# Swapping side chains on a minibinder for a bacterial SpoU-type methyltransferase

The target is a bacterial tRNA/rRNA methyltransferase SpoU type domain-containing protein.

Target sequence: MFRKLLNSELGRLSKEEFRKKKKLPVVIVLDNIRSQHNIGAAFRSADAFCAQCLFLCGICSVPPTPEIHKSALGAEESMEWHYFEKTEDAILKLKNEGYKILSVEQTENSTMLNKLVLSKNEKYAFVFGNEVKGVAQEIADISDLVVEIPQSGTKHSINVSVSIGIVLWEAARVLKGI

Starting minibinder: PDPDSPEGKAEEKREFKAWLRRNIKRLQYMLAHGEDPRGHMPDAFVRKNRAQFSAKLAESQRLLAE

Nothing here comes from the bench: all structures and effects on binding are a model's predictions.

## Phenylalanine in place of Asn23

The first design puts phenylalanine in place of Asn23, in the binder's first helix, and the modelled interaction gets much weaker. Asparagine rests against the target's Pro64, whereas with phenylalanine the model cannot place the binder reliably. Aromatic rings often pair well with proline, but this spot may be too cramped for one. The starting sequence remains the template, the best design so far and the basis for the next swap.

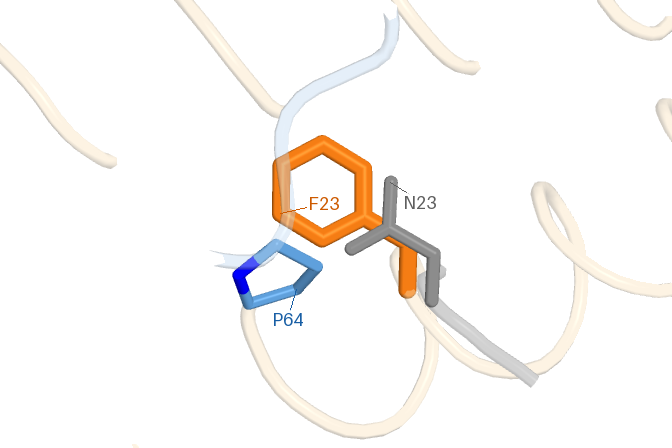
Phenylalanine (orange) in place of binder Asn23 (gray), with the target's Pro64 in blue. The close-ups each come from a single predicted structure, whose polar contacts are dashed; the text follows the consensus of the predictions, so the two can differ.

## Leucine in place of His40

Leucine in place of His40, in the loop after the binder's first helix, is predicted to impair binding. Histidine lies against the target's Trp81 and hydrogen-bonds to its backbone, while its own backbone pairs with that of target Tyr83. The leucine design yields no trustworthy binding geometry. Leucine's side chain cannot form hydrogen bonds, which may loosen the loop's hold on this target strand, and His40 stays.

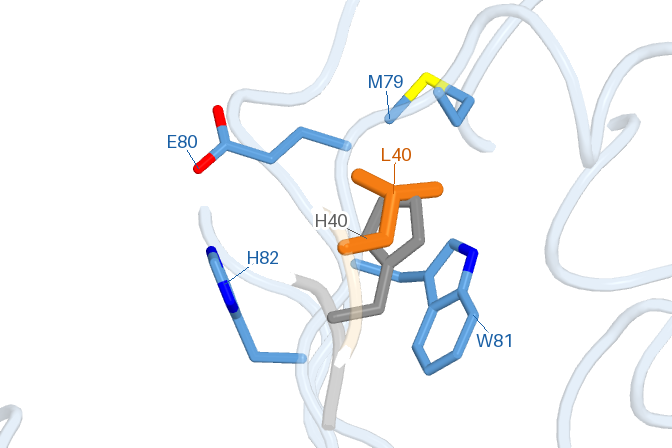
Leucine in place of binder His40, beside target Met79, Glu80, Trp81 and His82.

## Arginine in place of His40, isoleucine in place of Met41

With arginine in place of His40 and isoleucine in place of Met41, predicted binding is about level with the template's. Arginine keeps the backbone pairing with target Tyr83 and the contact with Trp81, trading the hydrogen bond to Trp81 for a salt bridge with target Glu80. Isoleucine touches the target's Val62 and Tyr83 as well as Trp81, methionine's partner. Elsewhere, binder Lys56 lets go of target Val62 and Thr65. The gains and losses may cancel, and neither swap is adopted from this design.

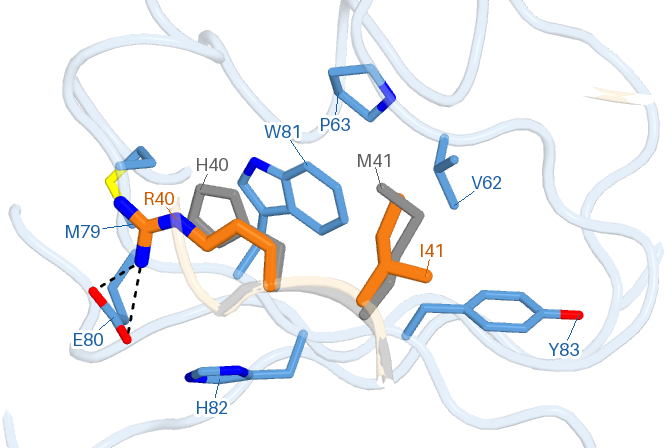
Arginine and isoleucine in place of binder His40 and Met41, with target residues including Val62, Glu80, Trp81 and Tyr83.

## Tyrosine in place of Trp19

A design with tyrosine in place of Trp19, in the first helix, outperforms the template in silico. Tryptophan spreads over the target's Pro64, Thr65, Pro66 and His69, hydrogen-bonding to the histidine. Tyrosine instead bonds to the backbone of Thr65 and leans on His69 and target Glu77. Binder Lys56 also exchanges its packing against Thr65 for hydrogen bonds to that residue and the Pro64 backbone. A smaller ring may let the binder settle more comfortably around this target loop. This design becomes the template.

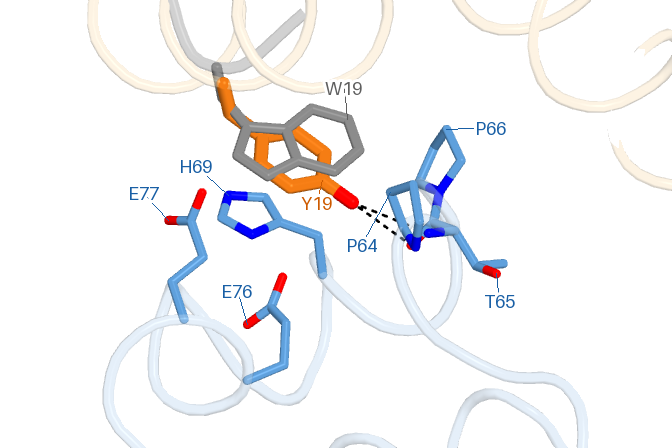
Tyrosine in place of binder Trp19, among target Pro64, Thr65, Pro66, His69, Glu76 and Glu77.

## Arginine in place of Leu27

Further along the first helix, arginine in place of Leu27 is predicted to impair binding severely. Leucine makes a nonpolar contact with the target's Pro64, and the arginine design has no dependable docked position to inspect. One likely cost is bringing a charge, which prefers water, against a proline ring that cannot compensate for it. The template keeps leucine.

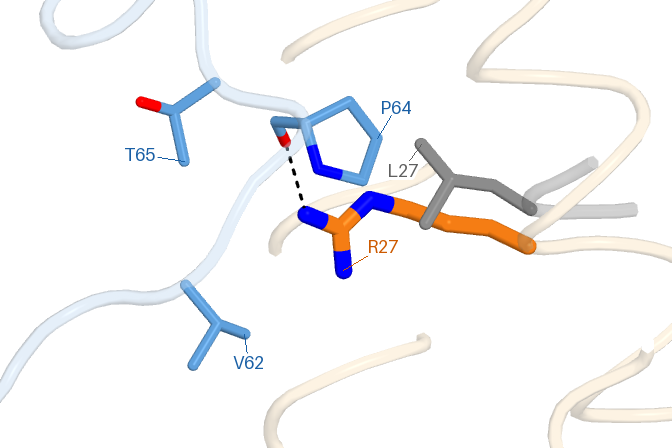
Arginine in place of binder Leu27, near target Val62, Pro64 and Thr65.

## Proline in place of Arg22

Proline in place of Arg22, also in the first helix, leaves the modelled interaction about as strong as before. Arginine forms a salt bridge with target Glu77 but also sits near the positive charge of target Lys15. Proline makes no lasting contact, so an attraction and a repulsion disappear together. Meanwhile, binder Arg38 takes over the bridge to Glu77, and binder Met41 and Phe53 reach target Val62. These shifts may offset proline's usual strain on a helix, but the swap is not kept.

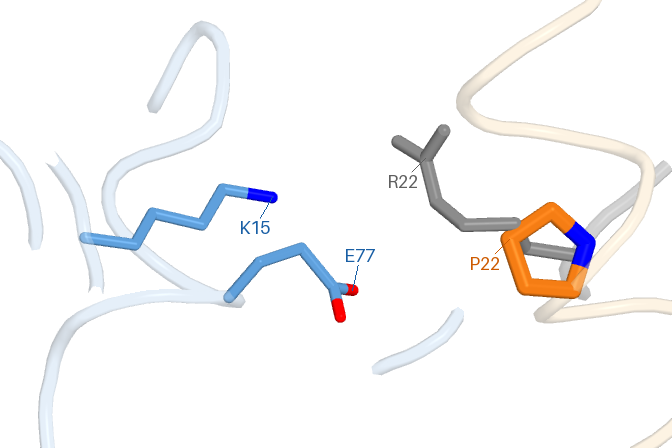
Proline in place of binder Arg22, with target Lys15 and Glu77.

## Alanine in place of Asn23

The modelled interaction gets much stronger with alanine in place of Asn23. Alanine touches the target's Pro64 just as asparagine does, and binder Met41 gains a contact with target Val62, which hardly explains so large an effect. Alanine favors helices and has no polar amide to bury against proline. Given the poor showing of phenylalanine here, a tight space that suits a small nonpolar group is a reasonable inference. Ala23 joins Tyr19 in the template.

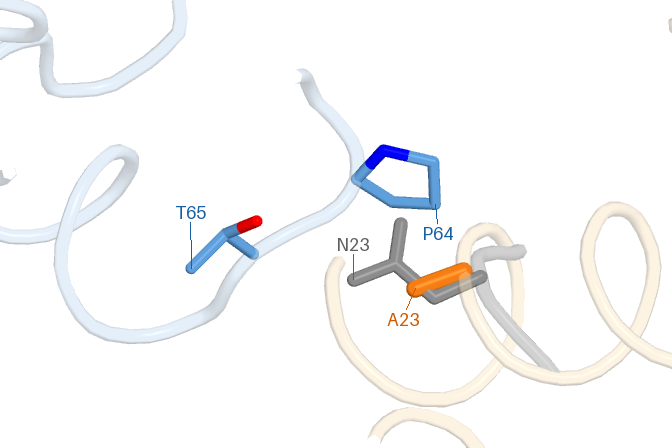
Alanine in place of binder Asn23, next to target Pro64 and Thr65.

## Tyrosine in place of Arg38

Tyrosine in place of Arg38, in the binder's loop, makes no appreciable difference in silico. The arginine lies near a like charge, the target's Arg19, while tyrosine finds no consistent partner. That repulsion is perhaps too mild for its removal to matter, and the template is unchanged.

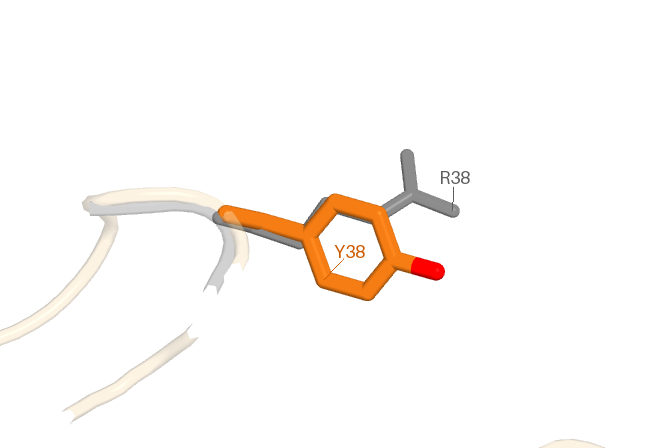
Tyrosine in place of binder Arg38, with no target residue near enough to show.

## Phenylalanine in place of Tyr19, isoleucine in place of Met41

Combining phenylalanine in place of Tyr19 with isoleucine in place of Met41 is predicted to improve binding. Without its hydroxyl, the ring loses the hydrogen bond to target Thr65. It also leaves target Glu77, and now covers Pro64 and Thr65 as well as Pro66 and His69. Isoleucine keeps methionine's contacts with target Val62 and Trp81.

Nearby, binder Pro42 meets target Tyr83, and binder Phe45 meets target Glu85. The binder's Lys56 gives up its hydrogen bonds to target Pro64 and Thr65 and bonds to Ser61. A better nonpolar fit could underlie the gain, though neither swap can be credited alone. Both go into the template.

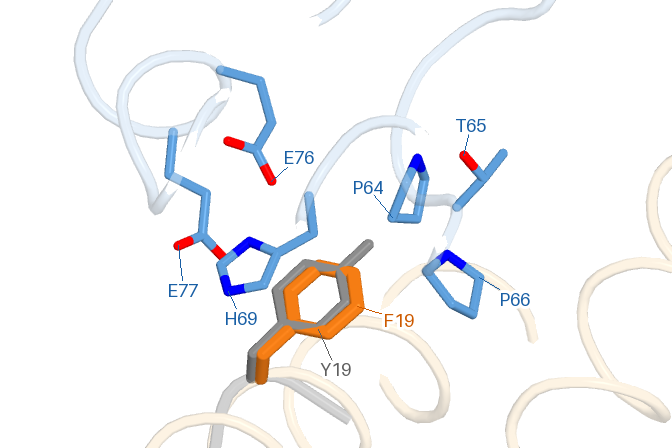
Phenylalanine in place of binder Tyr19, with target residues including Pro64, Thr65, Pro66 and His69.

## Leucine in place of Phe19, tyrosine in place of Phe45

This design carries leucine in place of Phe19 and, in the second helix, tyrosine in place of Phe45, and it underperforms badly in silico. Leucine still touches target Pro64 but abandons Thr65, Pro66 and His69 for Glu76 and Glu77. Tyrosine retains phenylalanine's contacts with target Tyr83 and Glu85. Although binder Gly39 gains a backbone hydrogen bond to target His82, the binder's Glu15, Leu27 and Ile41 lose target His69, Pro64 and Val62, respectively. The missing ring at position 19 seems the likelier cause, but the swaps are not tested separately. Both are dropped.

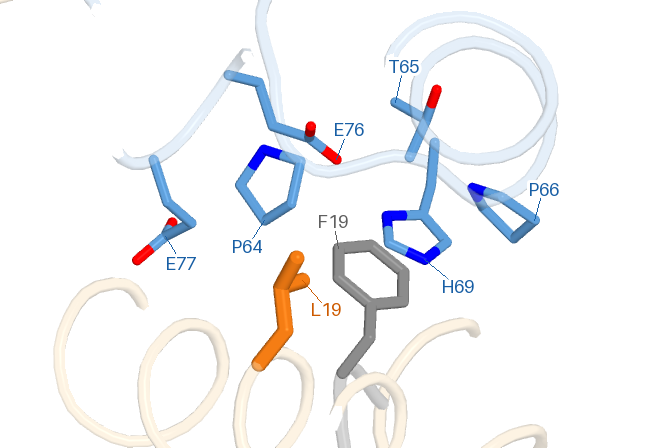
Leucine in place of binder Phe19, amid target Pro64, Thr65, Pro66, His69, Glu76 and Glu77.

## Methionine in place of Glu59

In the third helix, methionine in place of Glu59 has little effect on predicted binding. Glutamate lies against target Pro66, which methionine only grazes, and binder Lys56 switches from packing against target Thr65 to hydrogen-bonding with it. The greasier side chain apparently finds no extra surface to cover, so Glu59 stays.

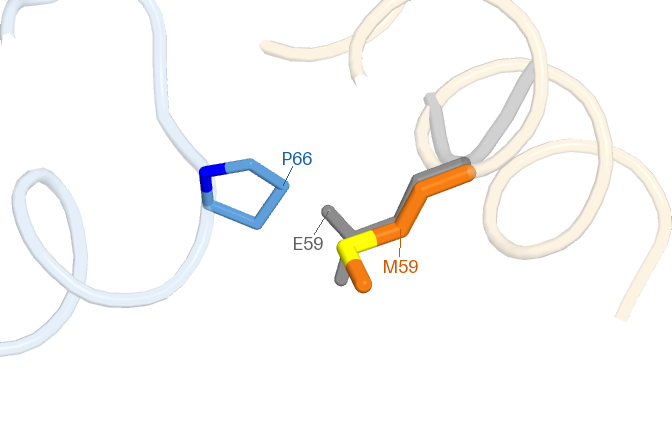
Methionine in place of binder Glu59, beside target Pro66.

## Glutamine in place of Glu59

Glutamine in place of Glu59 performs on a par with the template in silico. It has nearly the shape of glutamate and preserves the contact with target Pro66, suggesting that the negative charge matters little here. The swap is set aside.

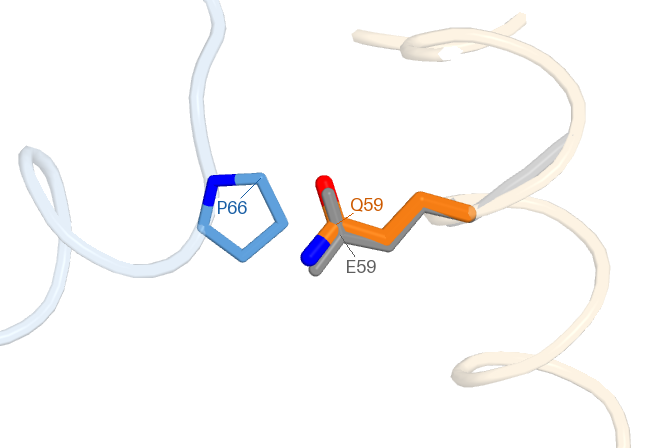
Glutamine in place of binder Glu59, beside target Pro66.

## Arginine in place of Lys13

Predicted binding holds steady with arginine in place of Lys13, in the first helix. Neither side chain stays in touch with the target, and both are positive, so the interface probably feels little difference. The template retains lysine.

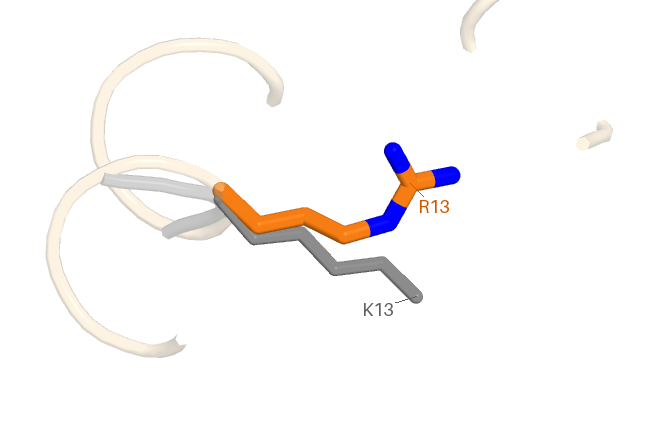
Arginine in place of binder Lys13, too far from the target for any of its residues to appear.

## Leucine in place of Phe16, asparagine in place of Phe45

With leucine in place of Phe16 in the first helix and asparagine in place of Phe45 in the second, the modelled interaction gets far weaker. Phe16 covers target Pro66 and His69, whereas leucine holds on to neither. Asparagine still meets target Tyr83 and replaces packing against Glu85 with a hydrogen bond. Binder Glu59 also loses Pro66, while binder Ile41 and Phe53 pick up target Tyr83 and Val62, respectively. Losing broad aromatic surfaces plausibly explains the drop, though each swap's share is unknown. Neither is carried forward.

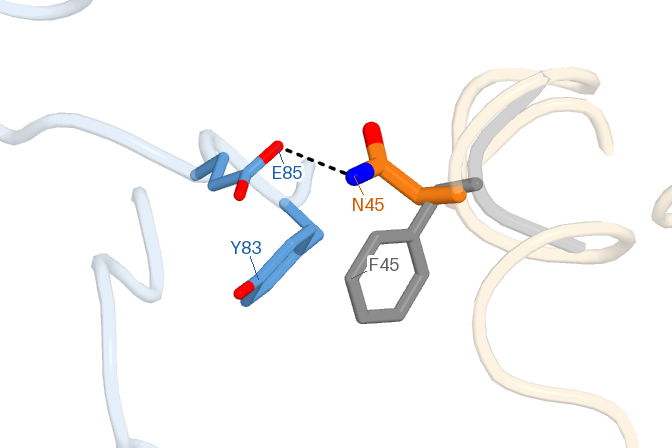
Asparagine in place of binder Phe45, with target Tyr83 and Glu85.

## Tryptophan in place of Leu27

Tryptophan in place of Leu27 is predicted to leave binding much as it is. The large ring extends leucine's contact with target Pro64 to Pro63, and the residue hydrogen-bonds to the Pro64 backbone. Binder Gly39 gains a bond to target His82, and binder Ile41 moves from target Val62 to Tyr83. However, binder Glu15 and Lys56 lose their hydrogen bonds to target His69 and Val62, respectively. Bulk seems tolerable here, which points to charge as arginine's problem. Leu27 remains in the template.

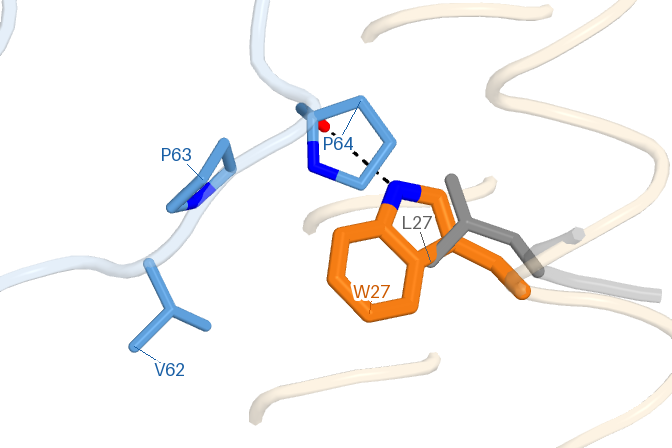
Tryptophan in place of binder Leu27, alongside target Val62, Pro63 and Pro64.

## Aspartate in place of Gln52

A design with aspartate in place of Gln52, in the third helix, roughly matches the template in silico. Glutamine only brushes target Val62, and the shorter aspartate has no stable contact. Binder Lys56 loses its hydrogen bonds to target Ser61 and Val62, hinting that these are dispensable. The swap is not taken up.

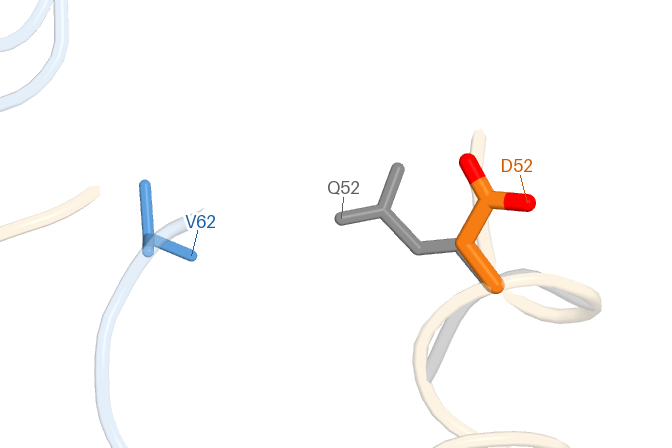
Aspartate in place of binder Gln52, near target Val62.

## The final design and what this target wants

The best design overall is the one that introduces Phe19 and Ile41 together. Relative to the start, it has phenylalanine in place of Trp19, alanine in place of Asn23 and isoleucine in place of Met41. It far outperforms the starting binder in silico, and its interface is modelled with confidence.

Final minibinder: PDPDSPEGKAEEKREFKAFLRRAIKRLQYMLAHGEDPRGHIPDAFVRKNRAQFSAKLAESQRLLAE

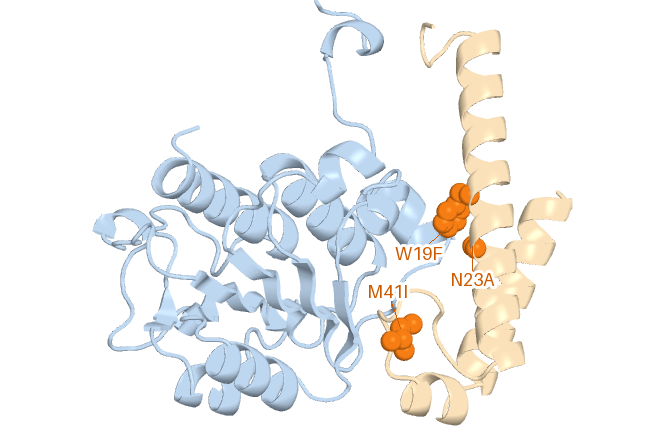
The final complex, with the target in pale blue, the binder in pale orange and its changed side chains, Phe19, Ala23 and Ile41, as orange spheres.

The predictions favor a close, largely nonpolar fit over the target's Pro64, Thr65, Pro66 and His69. On the binder, that means aromatic rings at positions 16 and 19, a small residue such as alanine at 23, and a hydrophobic one at 27, where leucine and tryptophan both serve. Binder Lys56, Glu59 and Leu63 flank this patch, although the lysine's hydrogen bonds shift readily and position 59 accepts uncharged replacements.

Along the target strand bearing Trp81 and Tyr83, the predictions favor a binder loop that pairs backbone to backbone, with a side chain capable of polar bonds at 40 and a hydrophobic one such as isoleucine at 41, supported by Pro42 and Phe45. The swaps tried at binder positions 13, 22, 38 and 52 change little.

In the model, the things to avoid are a bulky ring at 23, a positive charge at 27 and leucine at 40. Replacing the rings at 16 or 19 with leucine also looks costly, with the caveat that each of those designs changes Phe45 too.